The surface covered by this nanobody lies on a Rieske domain-containing protein from Burkholderiaceae. It consists of short strands bearing methionine, isoleucine and arginine side chains, bordered by loops that offer amides, valines and exposed backbone.

Target sequence: MSDIKCTDNVKSWARVDGLSSSATAFPAVAKIGDLRVVILDTGNGLRGVELACPHMKAPMSNGIMMGQGTMVRCPKHNFIFRLSDGKGVNCVGLNLKVYEVRRDGDGVEVLV

Starting nanobody: EVQLVESGGGLVQPGGSLRLSCAASGRTSRIYFMGWFRQAPGQEREFVALINWGSGSPDYSDSAKGRFTISRDNAKNTVYLQMNSLKPEDTGVYFCAAILRDPDGTMYWGQGTQVTVSS

A model of the two together, with the target as the first chain:
């Protein structure tokens, strides 16, 4: 009766249909079921962020990479988020959900 | 524990130029980025420019690109913003900011310096 949350804590790698690690121009929007993840090329690997900015839901597909790939900026109100943990830099209390992303062969996978 | 003091604001005509300076003091060894934000009355602070303290690589807002240049002098713990081709919409209080390397991303702000662009 008490193990019903084991699967909820287990993340798994999901392949993103229609994306190629070699051919895709990033940023690109990954669709994983109902989830929408913007995949960014940081220059030191791929990183994912939720599509909707936590402030006013502006699409992070329009986000601007900053800090040599360590931060992303929402262009609507210029809020800046760290890609390592999603914390807002100039917007205390706002957090952007971030995802691990990897290349696997020619494919792209997101840890969900 | 980081203190930031801005200078160089003022009144200028459209098309004019200003150079802002911001000197950092205190526990400056953890500074990761320094930069400039601005705030017009009734609005949130808007990103203008940021510079990586170690590498000197800059980032600019769309409104700043091509008109503003951020630079730094590590020996003086000072960041500069050269603002050219100023427009009335650049009017606001310009705040110096420092972002530290700690896990919480602590940000320090200066007191601000007023920039007014009007004829």
């Amino acid at each position: 009766m008490s193990d019903i949350k084991c699967t909820d804590n287990v993340k798994s790698w999901a392949r993103v249909d229609g994306l190629s690690s070699s051919a895709t121009a990033f940023p690109a929007v990954a669709k994983i079921g109902d989830l929408r993840v913007v995949i960014l090329d940081t220059g030191n690997g791929l990183r994912g962020v939720e599509l909707a900015c936590p402030h006013m839901k502006a699409p992070m597909s329009n986000g601007i990479m900053m800090g040599q790939g360590t931060m992303v900026r929402c262009p609507k109100h210029n809020f800046i988020f760290r890609l390592s943990d999603g914390k807002g830099v100039n917007c205390v209390g706002l957090n952007l959900k971030v995802y691990e992303v990897r290349r696997d062969g020619d494919g792209v996978e997101v840890l969900v | 524990e980081v203190q930031l003091v801005e200078s160089g604001g003022g009144l200028v005509q459209p098309g004019g130029s200003l150079r802002l300076s911001c000197a950092a003091s205190g526990r400056t060894s953890r500074i990761y980025f320094m930069g400039w934000f601005r705030q017009a009355p009734g609005q949130e602070r808007e990103f203008v420019a940021l510079i990586n303290w170690g590498s000197g690589s800059p980032d600019y807002s769309d409104s700043a690109k091509g008109r503003f240049t951020i630079s730094r002098d590590n020996a003086k713990n000072t960041v500069y913003l050269q603002m050219n081709s100023l427009k009335p919409e650049d009017t606001g209080v310009y705040f110096c900011a420092a972002i530290l390397r700690d896990p919480d991303g602590t940000m320090y702000w200066g007191q601000g310096t007023q920039v007014t662009v009007s004829s």

Residues are numbered sequentially along each chain, without an antibody numbering scheme. All structures and binding outcomes here are computed, and none rests on an affinity measurement. Each mutant is compared with its parent, the best design up to that point.

In the starting complex, the binder's F33 (CDR1) rests on target G67 and M71, while CDR2 meets target M66, G67 and Q68. CDR3 reaches target R82, V89 and N90. The framework also takes part, with binder F37 and F47 both lying against target I80.

The CDR3 mutation M107R is predicted to strengthen binding. The methionine lies against target V89 and N90, whereas the arginine keeps the V89 contact and hydrogen-bonds to the backbone of G88 and V89. Elsewhere, the backbone of binder R45 bonds to target N90, and binder L50 reaches target M71. A long hydrogen-bond donor plausibly suits a loop with accessible carbonyls. This mutant becomes the parent.

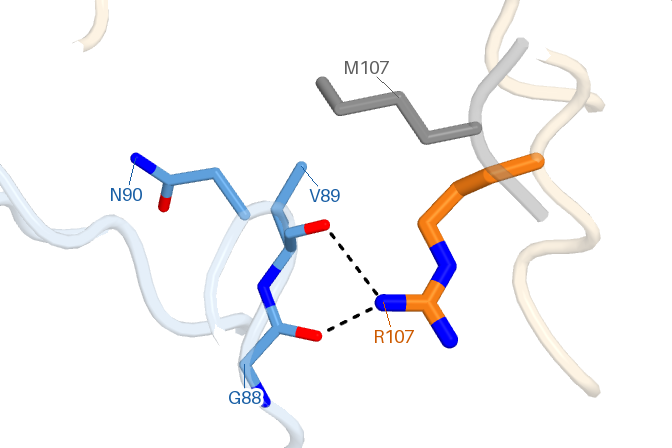
M107R beside target G88, V89 and N90, with the old side chain gray, the new one orange and target residues blue. Only one of the repeated predictions is pictured each time, with dashes for its possible hydrogen bonds; only those that persist from model to model count as bonds in the text.

With I99L, also in CDR3, predicted binding is stronger again. The isoleucine only grazes target V89 in the parent, but the leucine settles against both V89 and M71. The two side chains are isomers, so the gain probably comes from shape, with branching farther from the backbone fitting this nonpolar patch better. L99 is retained.

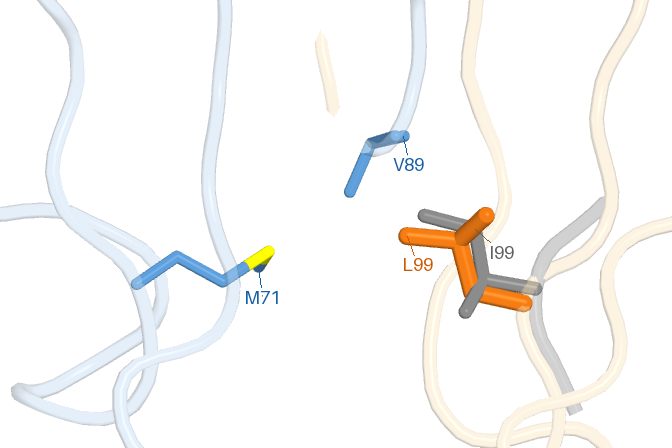
I99L with target M71 and V89.

The double mutant D59S/D102E is a far poorer predicted binder, and its complex cannot be modelled reliably. In the parent, D59 (CDR2) lies against target M66 and hydrogen-bonds to the G67 backbone, while D102 (CDR3) forms a salt bridge with target R82 and a hydrogen bond to S84. Serine shortens one side chain and glutamate lengthens the other, so either could upset a distance-sensitive polar contact. Both aspartates stay.

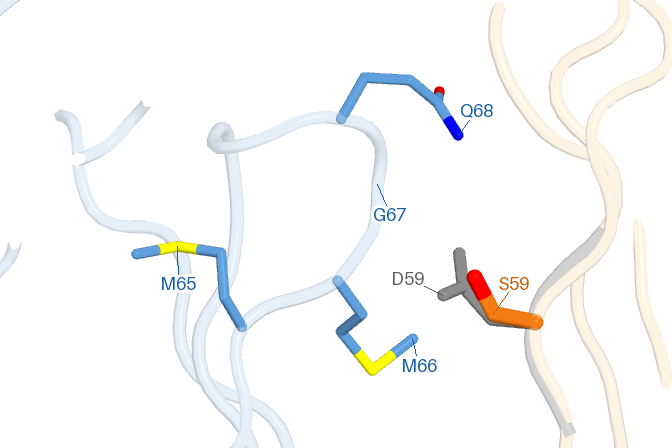
D59S near target M65, M66, G67 and Q68, with the mutant laid onto the parent's pose.

Combining S57I in CDR2 with the reversion R107M gives a design that is superior by the score. Like the serine, I57 sits against target Q68, but it offers more nonpolar surface. M107 gives up the arginine's bond to G88, yet still rests on V89 and pairs with it backbone to backbone. In the framework, F47 shifts from target I80 to N78, and E44 and R45 lose their contacts with target F79 and N90. Since arginine was preferred earlier, I57 may supply the gain, but neither mutation is isolated here. Both are carried forward.

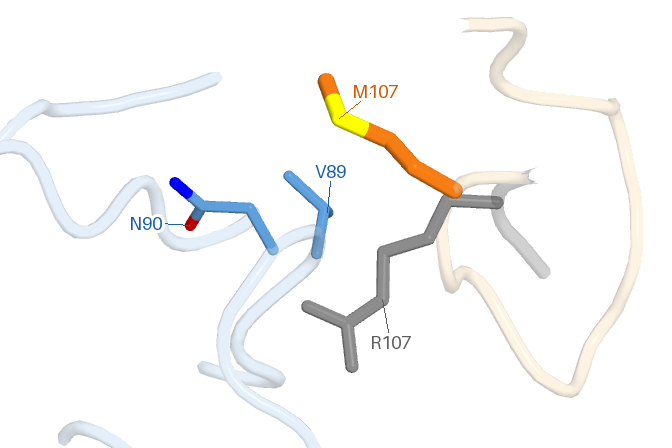
R107M with target V89 and N90, with the old binder laid onto the new pose.

F33Y, in CDR1, is predicted to weaken binding greatly. The tyrosine preserves the ring's contacts with target G67 and M71 and adds a hydrogen bond to the G67 backbone, but binder N52 loses its bond to target Q68. The hydroxyl may disturb a closely fitted site, and the new bond evidently does not compensate. The parent keeps F33.

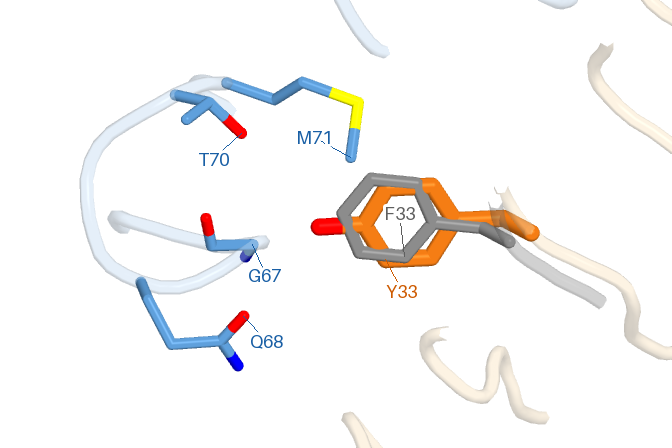
F33Y among target G67, Q68, T70 and M71.

The CDR2 mutation S55R leaves predicted binding essentially unchanged. Serine and arginine alike only brush target Q68, which suggests that the added length and charge find no partner at this edge of the interface. The mutation is not adopted.

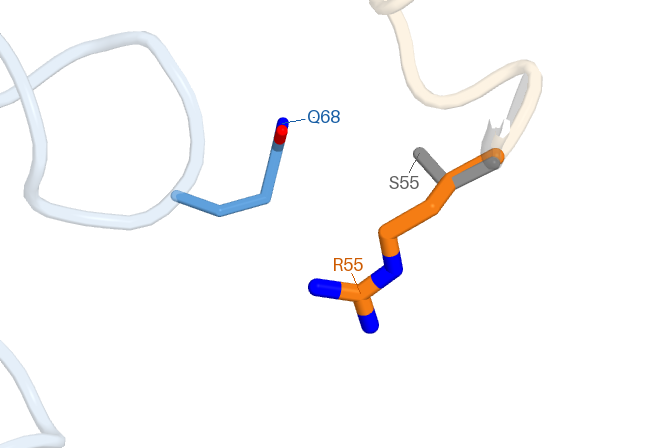
S55R near target Q68.

For Y32M together with L99R, predicted binding is much weaker, and no dependable pose emerges. The parent's Y32 (CDR1) has only marginal contact with target T70, whereas L99 rests on target V89. A charge placed against that valine is the likelier cause, although this pair cannot show it. Neither mutation is kept.

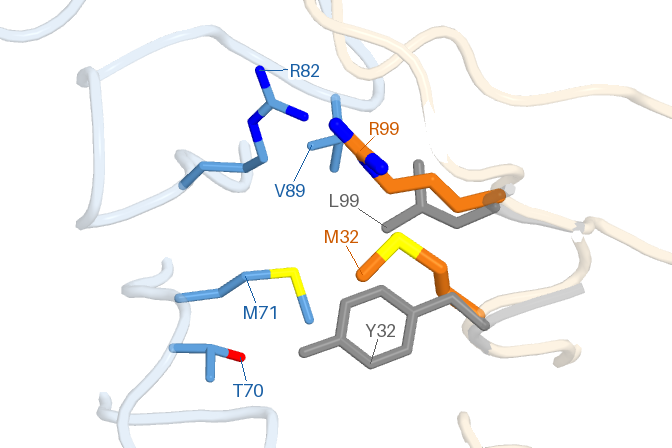
Y32M and L99R with target T70, M71, R82 and V89, with the mutant laid onto the parent's pose.

G105L, in CDR3, is inferior by the score. The glycine skims target R82 and V89, and the leucine makes fuller contact with R82, so the contacts alone do not explain the decline. The loop may need glycine's conformational freedom, and the parent stands.

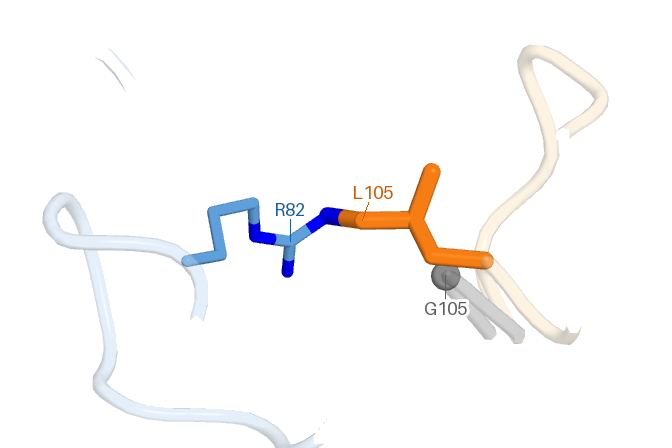
G105L beside target R82.

The mutation F33L is predicted to diminish binding sharply, leaving no trustworthy model of the complex. Leucine is hydrophobic but lacks the flat face that phenylalanine presents to target G67 and M71. Taken with the tyrosine result, this suggests that the site favors an aromatic ring with no polar substituent. F33 remains.

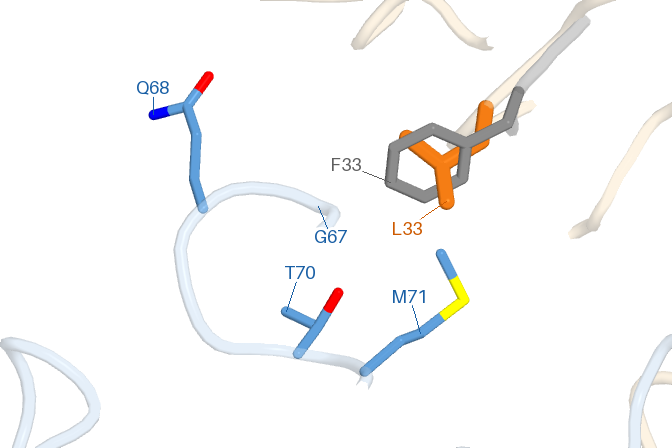
F33L with target G67, Q68, T70 and M71.

The mutant carrying R30S in CDR1 and D104G in CDR3 is a better predicted binder. Position 30 has no consistent target contact with either residue. D104 lightly touches target K87, and the glycine sits loosely by R82, D85 and K87. The backbone of binder P103 loses its bond to target R82, but the framework gains contacts: E46 meets target N78, while F47 bonds to N78 through its backbone and returns to I80. Glycine may let CDR3 settle differently, or relieve repulsion from target D85, though the credit cannot be divided between the mutations. Both enter the parent.

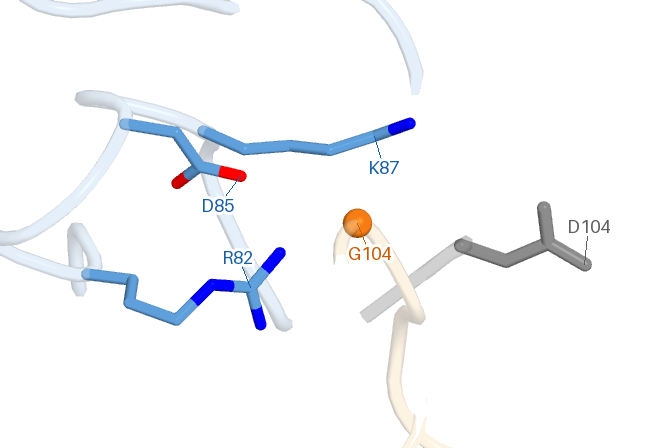
D104G near target R82, D85 and K87.

Pairing I57Y with L99Q makes predicted binding far weaker, and the binder can no longer be placed with confidence. The mutations put a bulky ring where I57 meets target Q68 and a polar amide where L99 meets target V89. Either could be responsible, and both are discarded.

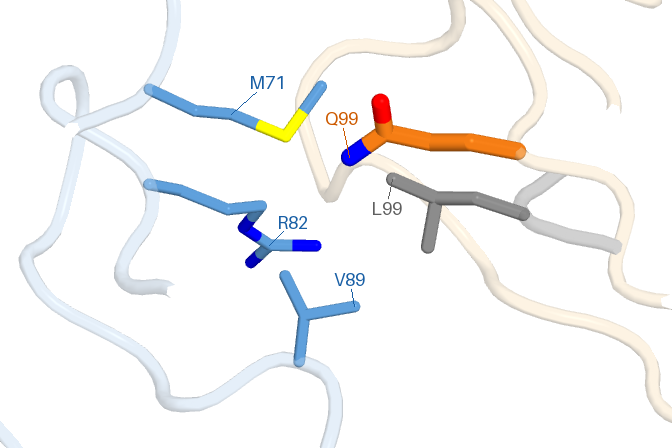
L99Q with target M71, R82 and V89.

T106G, in CDR3, is predicted to diminish binding severely. The threonine nestles against target K87, V89 and V92, whereas glycine retains only a faint contact with V89. Binder M107 also loses target N90, E46 loses N78, and the bond from F47 to N78 disappears. This small side chain thus appears to brace the interface well beyond its own site, and it stays.

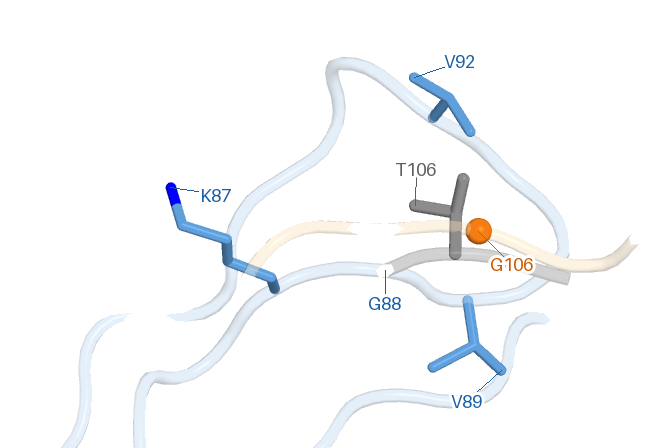
T106G beside target K87, G88, V89 and V92.

On its own, L99R yields a much poorer predicted binder, again without a reliable pose. Arginine replaces the leucine's nonpolar contact with target V89 by a charge that would be costly to bury. This mutation could therefore account for the earlier Y32M/L99R result, while the effect of Y32M remains unknown. The parent is unchanged.

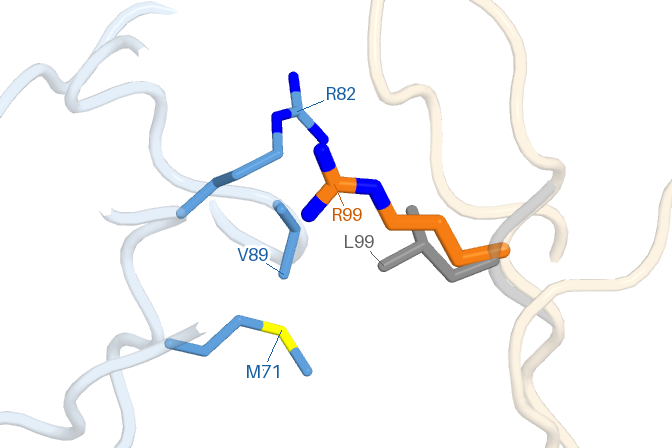
L99R with target M71, R82 and V89, with the mutant laid onto the parent's pose.

The combination of F33V and L99F is far inferior by the score. V33 scarcely reaches target G67 and M71, while F99 contacts M71 as well as V89. The binder shifts, losing the contacts of E46 with target N78 and T106 with target K87, along with the bond from F47 to N78. Removing the ring at 33 is a plausible cause, given F33L, but the larger residue at 99 may contribute. Neither is adopted.

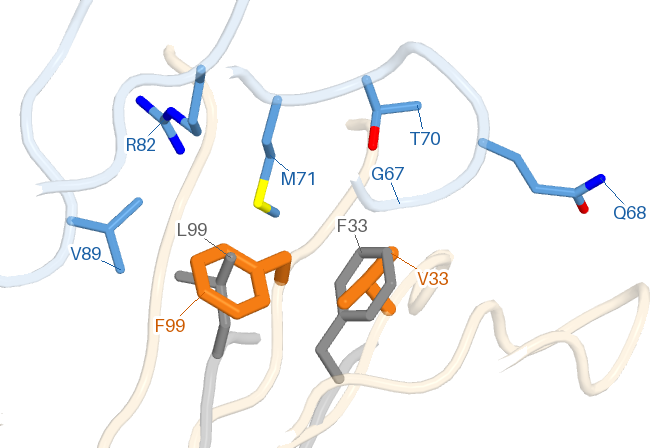
F33V and L99F among target G67, Q68, T70, M71, R82 and V89.

With M107W, predicted binding is much weaker. Tryptophan still touches target V89 but loses the methionine's backbone pairing with it and the contact with N90. Binder L99 also parts from V89. In the framework, E44 and R45 regain target F79 and N90, while E46 loses N78 and F47 loses its bond there. Since both methionine and arginine are accommodated, the rigid bulk of the indole is the probable difficulty. M107 is kept.

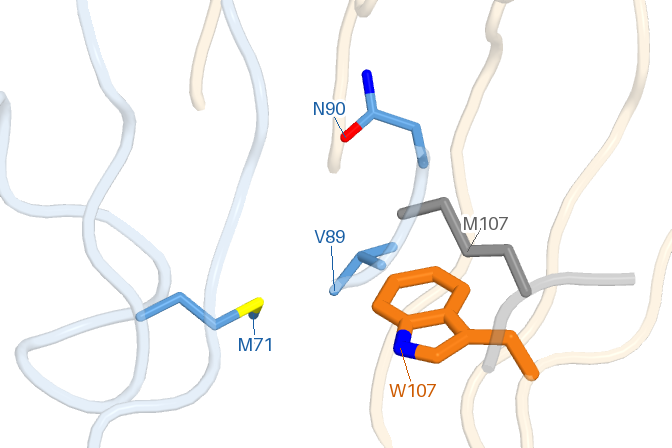
M107W with target M71, V89 and N90.

The single mutation D59I is predicted to weaken binding drastically, and no convincing complex is obtained. Isoleucine might seem suited to target M66, but its side chain cannot reproduce the aspartate's hydrogen bond to the G67 backbone. The D59S/D102E result is consistent with a need for that precisely placed carboxylate. D59 is retained.

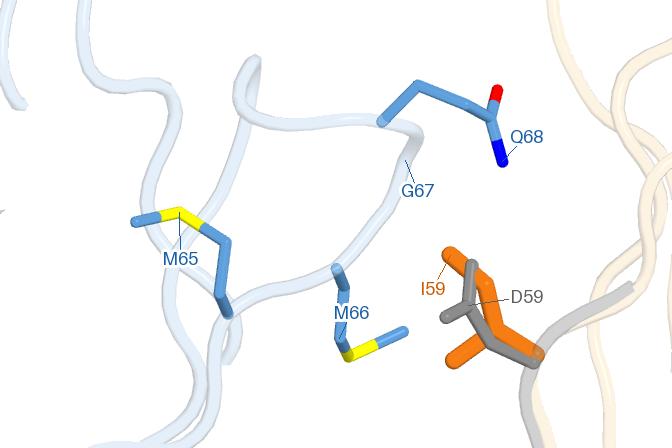
D59I near target M65, M66, G67 and Q68, with the mutant laid onto the parent's pose.

The best design overall carries R30S, S57I, I99L and D104G, with position 107 back at methionine. It is a far better predicted binder than the starting nanobody, and its interface is modelled with confidence.

Final nanobody: EVQLVESGGGLVQPGGSLRLSCAASGRTSSIYFMGWFRQAPGQEREFVALINWGSGIPDYSDSAKGRFTISRDNAKNTVYLQMNSLKPEDTGVYFCAALLRDPGGTMYWGQGTQVTVSS

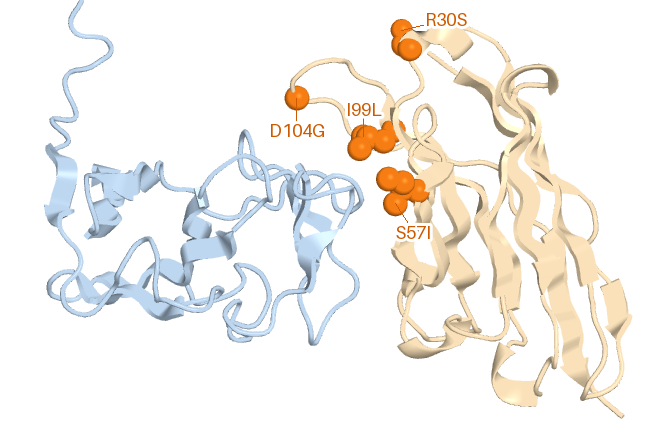
The final complex, with the target pale blue, the binder pale orange and side chains that differ from the start as orange spheres.

Around target M66, G67, Q68 and M71, the predictions favor a binder with phenylalanine at 33, aspartate at 59 to bond to the target backbone, and N52 and I57 against Q68. Around target V89, they favor leucine at 99, threonine at 106 and a flexible chain such as methionine or arginine at 107. Glycine is preferred to leucine at 105, and is favored at 104 together with serine at 30. The framework completes the modelled interface, with F37 and F47 on target I80, E46 and F47 at N78, and W109 on N90.

The changes to avoid are adding a hydroxyl to the ring at 33 or removing that ring, replacing the carboxylate at 59, and introducing arginine at 99, glycine at 106 or tryptophan at 107. An extra contact alone is a poor guide, because this surface appears to reward side chains that fit while leaving neighboring interactions intact.